# Shaping a nanobody against AhpD

The starting design is a 123-residue nanobody that sits on a largely helical surface of the bacterial alkyl hydroperoxide reductase AhpD.

Target: MAGVKLYNKSGDEKAVRIQQGIEKKFGFVPEVFQAMGRNGEFLERVLGIAEVAGKGLDPKTKELIIIAVSAVNGCEYCLDAHRSAALAAGVTDEEITAALEVAASISLFNNFNKAISLKSDLKSK

Starting nanobody: QVQLVESGGGLVQAGGSLRLSCAASGREFIFFLMAWFRQAPGKEREFVAAVYTRGRTYYADSVKGRFTISRDNAKNTVFLQMNSLKPEDTAVYYCAAQGTPPGYSPGLEYDYWGQGTQVTVSS

Predicted starting complex, target first:
Amino acid sequence: MAGVKLYNKSGDEKAVRIQQGIEKKFGFVPEVFQAMGRNGEFLERVLGIAEVAGKGLDPKTKELIIIAVSAVNGCEYCLDAHRSAALAAGVTDEEITAALEVAASISLFNNFNKAISLKSDLKSK
Amino acid sequence: QVQLVESGGGLVQAGGSLRLSCAASGREFIFFLMAWFRQAPGKEREFVAAVYTRGRTYYADSVKGRFTISRDNAKNTVFLQMNSLKPEDTAVYYCAAQGTPPGYSPGLEYDYWGQGTQVTVSS
């Protein structure tokens, strides 16, 4: 259960119209979009960003990026959803694990290099 | 090559019960969301119930309290227990599954559909 007030077709007019469209096609309004239901301007733009984000990437690549970012940010809901989406796009379990290994590896270096105040050794082009 | 196969439909008297099943074949993976829809002759397809991987459920108002959706993630199977059936519940019941989460695709849609199973409730 979400930890904030949910607006299921009960927020502002624009949000209600968007949620009605979602319900007609999908059967119900997912809670993430109910939580955004107070502010239809925000909801509309979030859906617009999601629509265009990552154009040019193939579905497998996009899902592996989402899994890696979601793992580092610690979003369990996102991992549940995107493991499913990745597998549906043809990503294998082995590839998911490999993406998590990369995420863990670079996070180690990110934190270590930051902790030792590592300066760039490379010249600008 | 993912196929959803429904089973458990049939003829039942009003007040009776049926249990529908839907199993995924072709690949062994867990869908984030599985759902049941139904379509009666001459009507649009309508939502019945949905269940997320972790068990959160949603129901259409017309079936709340009478129908229960559940799933077995190990077998990638979804069930619909239909109790107190009415003639109005007569329809072809379709299993559906989502591979792409909400907010990730322009349309909130179900990516996979079964061929349907007939449920007929006689008075």
């Amino acid at each position: 259960m979400a930890g904030v007030k949910l607006y299921n077709k009960s927020g502002d007019e624009k949000a209600v119209r968007i949620q009605q469209g979602i319900e007609k096609k999908f059967g119900f309004v997912p809670e993430v979009f109910q939580a955004m239901g107070r502010n239809g301007e925000f909801l509309e733009r979030v859906l617009g960003i999601a629509e265009v984000a990552g154009k040019g990437l193939d579905p497998k690549t996009k899902e592996l990026i989402i899994i890696a970012v979601s793992a580092v940010n610690g979003c369990e809901y996102c991992l549940d959803a995107h493991r499913s989406a990745a597998l549906a796009a043809g990503v294998t379990d082995e590839e998911i694990t490999a993406a998590l290994e990369v995420a863990a590896s670079i996070s180690l270096f990110n934190n270590f290099n930051k902790a030792i105040s590592l300066k760039s050794d490379l010249k600008s082009k | 090559q993912v196929q959803l196969v429904e089973s458990g439909g049939g003829l039942v008297q009003a007040g009776g019960s049926l249990r529908l099943s839907c199993a995924a074949s072709g690949r062994e993976f867990i869908f984030f969301l599985m759902a049941w829809f139904r379509q009666a002759p001459g009507k649009e397809r309508e939502f019945v119930a949905a269940v997320y991987t972790r068990g959160r459920t949603y129901y259409a108002d017309s079936v709340k309290g009478r129908f229960t959706i559940s799933r077995d993630n190990a077998k990638n199977t979804v069930f619909l227990q239909m109790n107190s059936l009415k003639p109005e519940d007569t329809a072809v019941y379709y299993c559906a599954a989502q591979g792409t989460p909400p907010g990730y695709s322009p349309g909130l849609e179900y990516d996979y559909w079964g061929q349907g199973t007939q449920v007929t409730v006689s008075s």

With each chain numbered sequentially, binder L33, F47, Y52 and Y58 surround target F28, while binder P102, L108 and Y110 gather around target F26. CDR1 lies along the target helix running from Y77 to A88. Salt bridges join binder R54 to target E76 and D80, binder R56 to target E31, and binder E109 to target K25.

All structures and binding effects here are computed, not measured. Each candidate is built from the parent, the best design so far, and its swaps are carried forward only if predicted binding improves.

## The aromatic patch and CDR3

Binder L33 rests against target F26 and F28. Is it true that L33Y changes predicted binding very little? It is. Tyrosine keeps both partners, suggesting room for a ring here, while contacts elsewhere come and go.

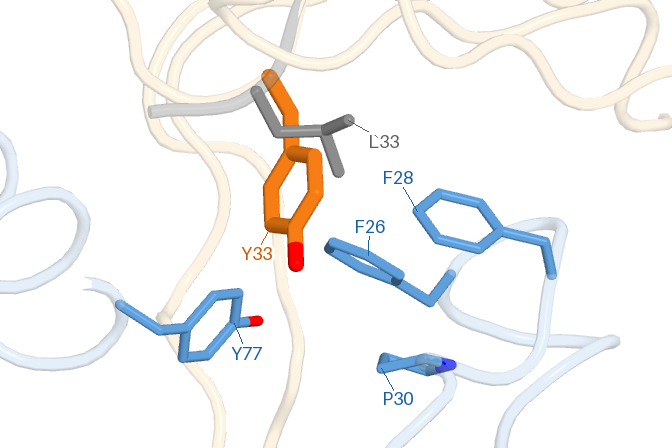
L33Y beside target F26, F28, P30 and Y77, with the old side chain gray, the new one orange and target residues blue. These views use one predicted model apiece and draw its polar contacts as dashes; the text follows the consensus of the predictions, so the two can differ.

Binder Y52 touches target F28, G99 grazes target S84, A85 and A88, P101 meets target A81, H82 and A85, and Y104 meets target K62, I66 and H82. Does Y52F/G99L/P101G/Y104A hurt binding? No, it is predicted to be essentially neutral. F52 keeps target F28, L99 reaches target A88, G101 lets go and A104 retains only target H82. Gains may offset losses.

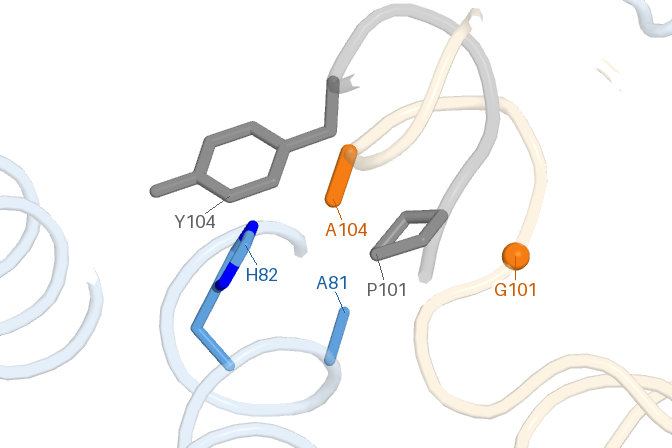
Y104A and P101G near target A81 and H82, with the old binder laid onto the new pose.

Binder P106, in CDR3, leans on target E51. Is P106G predicted to strengthen or weaken binding? To strengthen it, so this candidate becomes the parent. Glycine makes no lasting contact, and binder E109 settles against target K25. Removing a rigid proline may let the loop sit more comfortably.

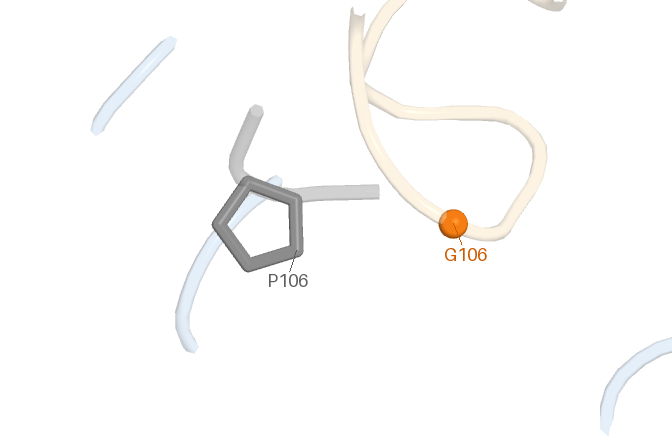
P106G, with the old binder laid onto the new pose and no target residue close enough to draw.

Binder F32 covers target Y77, D80 and A81, G103 grazes target A50, and L108 nestles among target I22, F26, P30 and F33. Is F32L/G103W/L108F tolerated without loss of affinity? No, predicted affinity falls. W103 reaches target F33, Y77 and A81 and hydrogen-bonds to H82, and F108 trades target P30 for L47. L32, however, keeps only target A81 and loses its backbone hydrogen bond to S84, which may outweigh the additions.

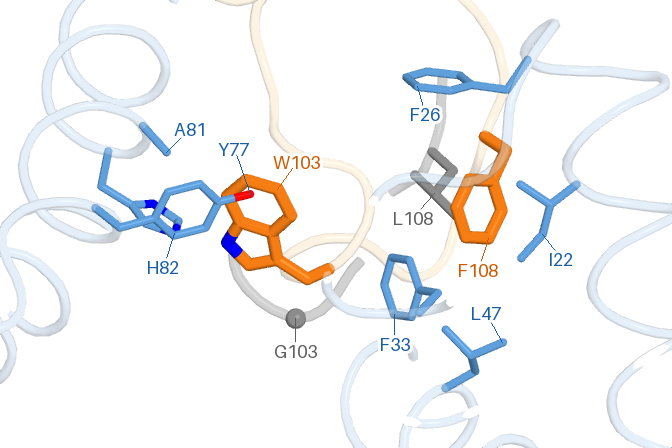
L108F and G103W among target I22, F26, F33, L47, Y77, A81 and H82.

Binder R56 pairs with target E31, while Y58, Y104 and Y110 touch target F28, H82 and F26, respectively. Is it true that R56L/Y58G/Y104R/Y110Q changes little? No, predicted binding deteriorates sharply. The nanobody can no longer be placed reliably. Removing three rings and a salt bridge together probably strips away too much.

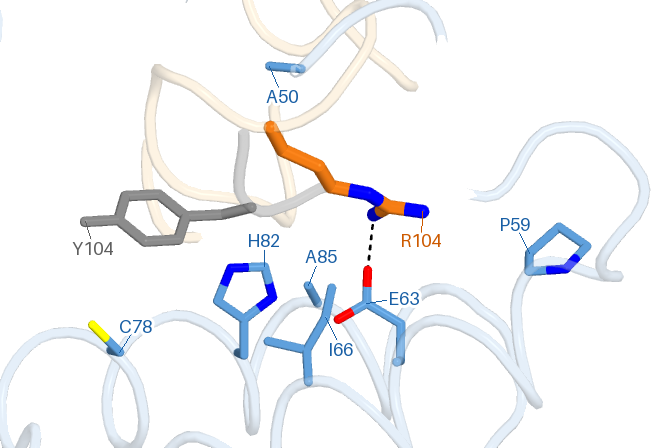
Y104R with target residues including E63, I66, C78 and H82.

Binder E28 has no stable partner, R56 pairs with target E31, S105 brushes target E63 and H82, and L108 occupies the pocket beside target F26. Does E28T/R56K/S105T/L108F hurt binding? No, it is predicted to help, and all four swaps enter the parent. T28 stays free, K56 keeps the salt bridge and T105 makes only glancing contact. F108 meets target I22, F26, F33 and now L47. Better filling of this hydrophobic pocket is plausible, although no candidate isolates it.

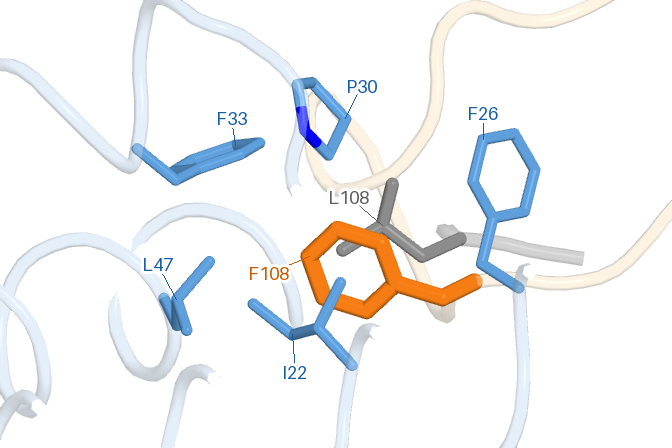
L108F among target I22, F26, P30, F33 and L47.

## CDR1 and CDR2

Binder F31 only skims target S84. Is F31E predicted to strengthen or weaken binding? To weaken it. Glutamate skims the same residue, so the contacts do not explain the loss.

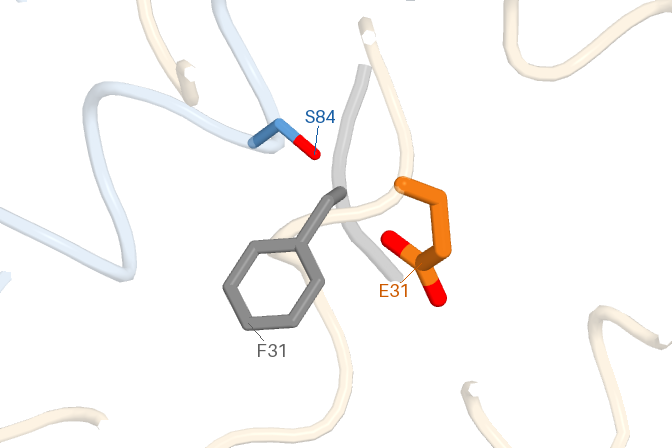
F31E beside target S84.

In neighbouring CDR3, binder G99 shares a backbone hydrogen bond with target A85, T100 brushes that residue, and G103 grazes target F33, L47 and A50. Is G99A/T100S/G103W tolerated? No, modelled affinity drops. A99 keeps the bond, S100 presses against target A85, and W103 reaches target F33 and Y77. Meanwhile binder F32 loses target Y77, and both F29 and F32 lose target S84, so the new bulk may displace CDR1.

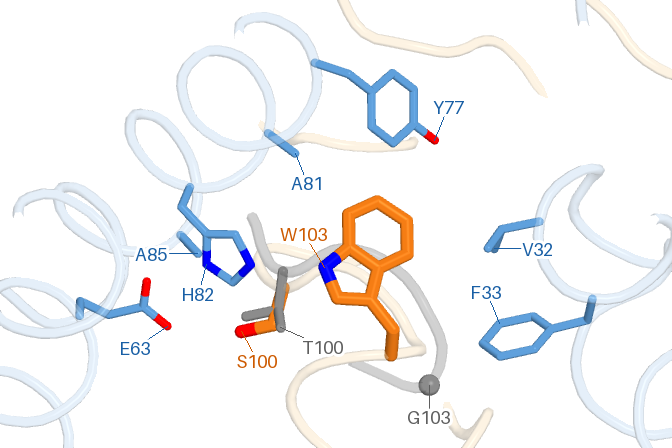
G103W and T100S near target F33, Y77, A81, H82 and A85.

Binder R27 brushes target G90, F32 covers target Y77, D80 and A81, Y52 touches target F28, and G103 lies near target F33. Does R27Q/F32L/Y52F/G103S leave binding much as it is? No, predicted binding deteriorates. Q27 and S103 hold nothing, F52 keeps target F28, and L32 gives up target Y77 and D80. Binder P101 also moves from target A81 and H82 to F26. The missing ring at position 32 is again one suspect among several.

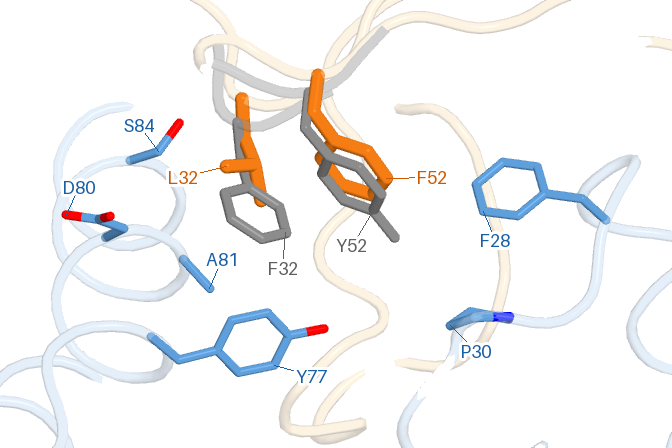
F32L and Y52F with target F28, P30, Y77, D80, A81 and S84.

Does R27Q alone, replacing the arginine that brushes target G90, hurt binding? Yes, predicted binding suffers. Glutamine finds no lasting partner, and binder F29 and F32 lose their hold on target S84. The arginine may help position CDR1, and its removal could also account for the previous candidate's decline.

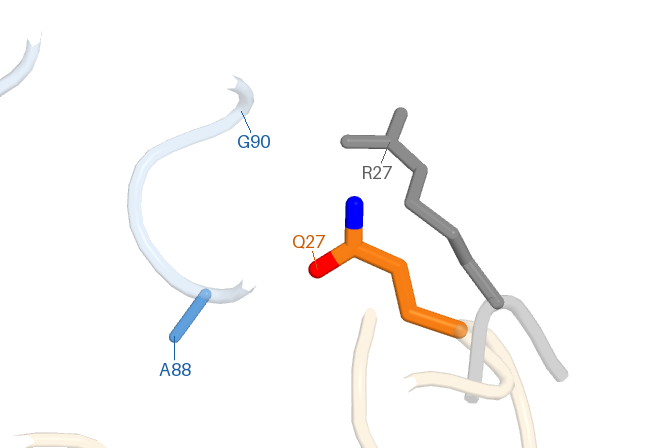
R27Q near target A88 and G90.

Binder Y52, in CDR2, lies against target F28. Should Y52A strengthen or weaken binding? It is predicted to weaken it greatly. Alanine falls short of the target, and binder F29 and F32 again lose target S84. Since phenylalanine keeps the F28 contact in an earlier neutral candidate, the ring probably matters more than the hydroxyl.

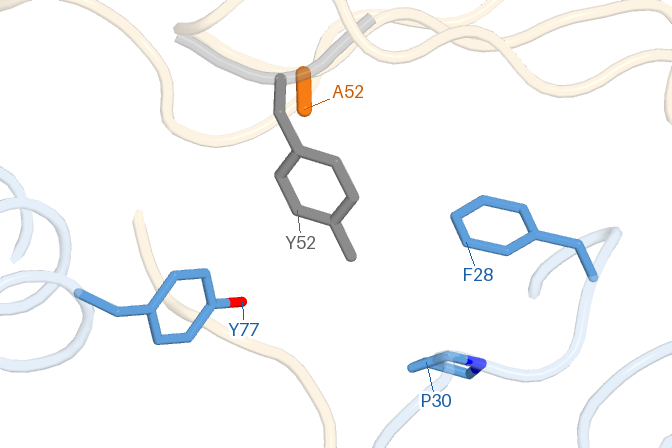
Y52A beside target F28, P30 and Y77.

Binder F29 covers target S84, L87 and A88, F32 lies along the same helix, T105 grazes target A50 and K62, and Y110 touches target F26 and hydrogen-bonds to its backbone. Is F29I/F32M/T105Q/Y110F tolerated? No, predicted affinity falls steeply. I29 disengages, M32 touches only target A88, Q105 stays peripheral, and F110 keeps its packing but lacks the bonding hydroxyl. Losing two CDR1 rings and that bond probably adds up.

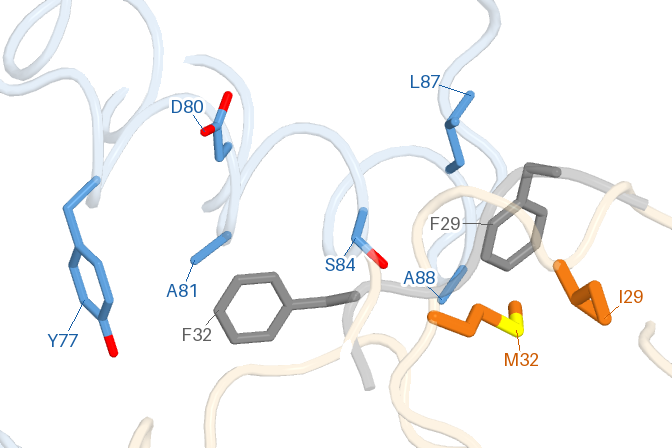
F32M and F29I along target Y77, D80, A81, S84, L87 and A88.

## Around target H82

Binder P101 sits against target A81 and H82. Is it true that P101H makes little difference? No, computed binding worsens. Histidine keeps target H82 and trades A81 for F33 and Y77, while binder F29 loses target S84. Proline's compact shape may suit this spot better than a larger, polar ring.

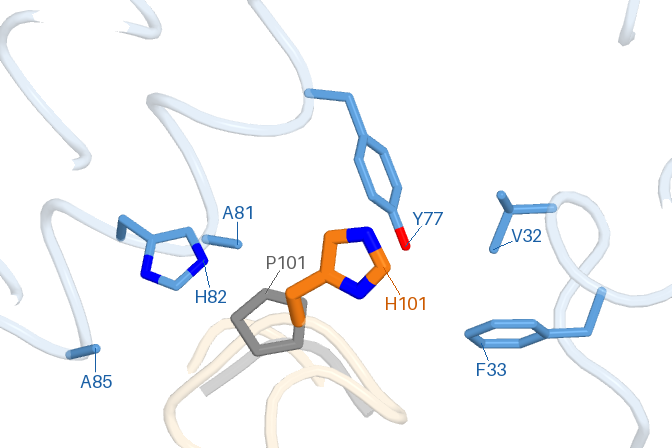
P101H among target V32, F33, Y77, A81, H82 and A85.

Binder T105 only grazes target A50 and K62. Does T105F hurt binding? Yes, it is predicted to. The ring gains target I66, but binder F29 again loses target S84. Bulk here may shift the nanobody, so an added contact need not be a net gain.

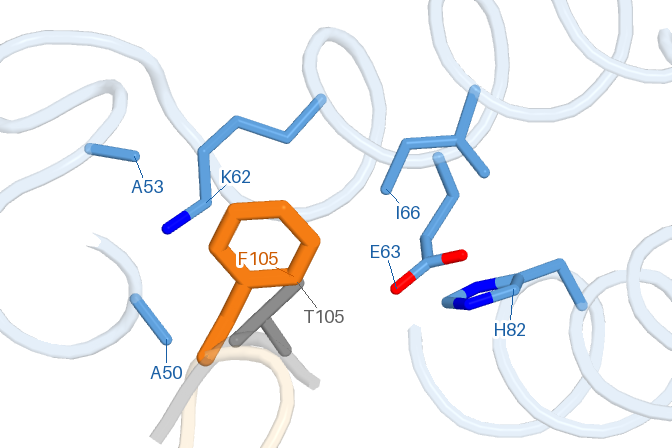
T105F near target A50, K62, E63, I66 and H82.

Binder F31 skims target S84, G103 grazes target F33, L47 and A50, and Y104 rests on target H82. Is F31P/G103W/Y104S predicted to strengthen or weaken binding? To strengthen it, and this candidate becomes the parent. P31 still skims target S84. W103 lies against target Y77, A81 and H82, hydrogen-bonding to the last, and S104 makes a backbone hydrogen bond to target K62. Binder K56 loses its salt bridge, but F32 keeps its contacts. Both earlier W103 candidates retain Y104, so a smaller neighbour may make room for tryptophan, although these swaps are not tested singly.

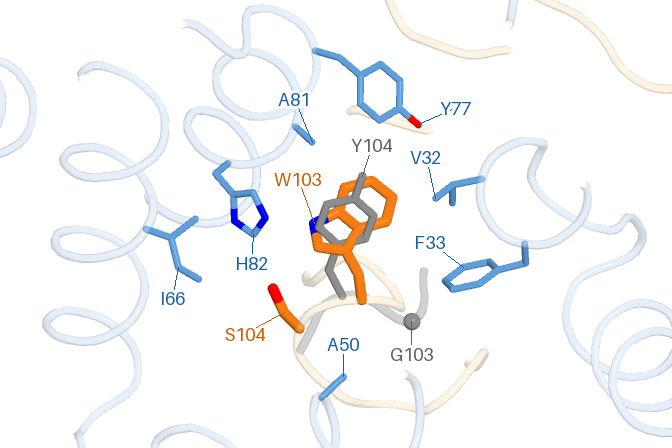
Y104S and G103W with target F33, I66, Y77, A81 and H82.

## Around target F26 and F28

Binder L33 still spans target F26 and F28. Is L33K tolerated without loss of affinity? No, the predicted loss is large, and no reliable binding arrangement emerges. With leucine and tyrosine both accepted here, the likely problem is burying a charge against two nonpolar rings.

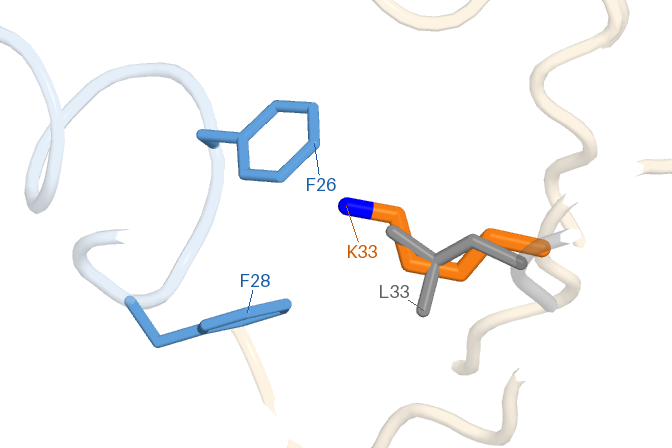
L33K beside target F26 and F28.

Binder F32 covers target Y77, D80 and A81, L33 spans target F26 and F28, and F108 fills the pocket of target I22, F26, P30, F33 and L47. Does F32I/L33Y/F108K leave binding nearly unchanged? No, predicted binding deteriorates severely. I32 touches only target A81 and S84, Y33 keeps both rings, and K108 leaves the pocket to brush target K25. L33Y alone is neutral in the starting design, which points to the other two swaps.

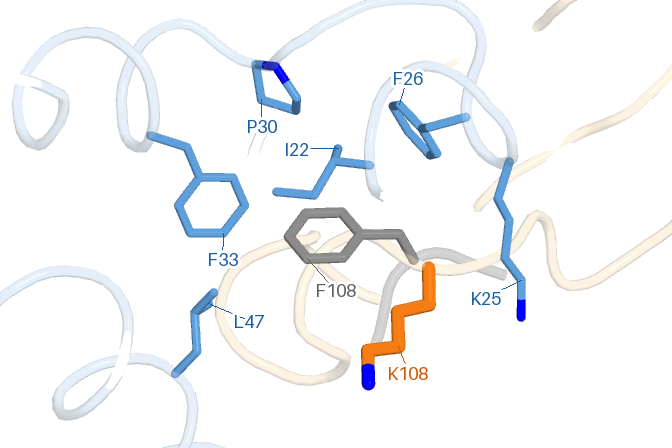
F108K with target I22, K25, F26, P30, F33 and L47.

## The whole interface

The best design carries E28T/F31P/R56K/G103W/Y104S/S105T/P106G/L108F. It is predicted to bind far better than the start, with a confidently modelled interface.

Final nanobody: QVQLVESGGGLVQAGGSLRLSCAASGRTFIPFLMAWFRQAPGKEREFVAAVYTRGKTYYADSVKGRFTISRDNAKNTVFLQMNSLKPEDTAVYYCAAQGTPPWSTGGFEYDYWGQGTQVTVSS

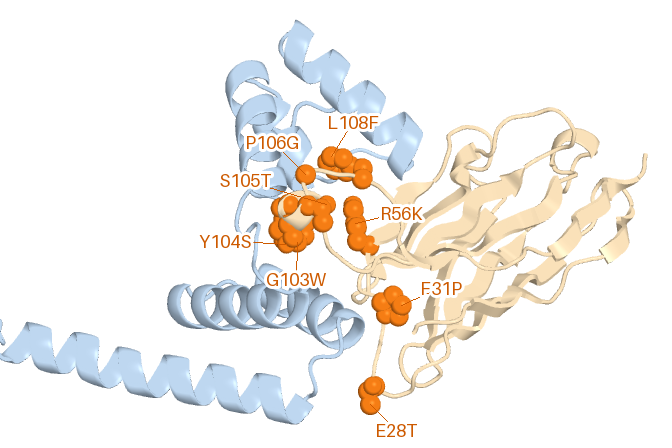
The final complex, with the target pale blue, the binder pale orange and side chains that differ from the start as orange spheres.

The predictions favor a hydrophobic collar around target F26 and F28: leucine or tyrosine at binder position 33, a ring at 52, and a large nonpolar side chain at 108. Binder F47, Y58 and Y110 complete it, with Y110 also bonding to the target backbone.

Along the target helix from Y77 to A88, they favor keeping binder F29, F32 and P101, with R27 nearby. In CDR3 they favor glycine at 106, while tryptophan at 103 is favored only in the company of P31 and S104. Binder R54 and E109 retain their salt bridges, whereas the one to target E31 appears dispensable.

They disfavor charge in the hydrophobic collar, glutamate at binder position 31, alanine at 52, histidine at 101 and phenylalanine at 105. Every candidate that replaces F32 also fares worse, though always alongside other swaps, so new contacts look most promising when they leave CDR1 seated on its helix.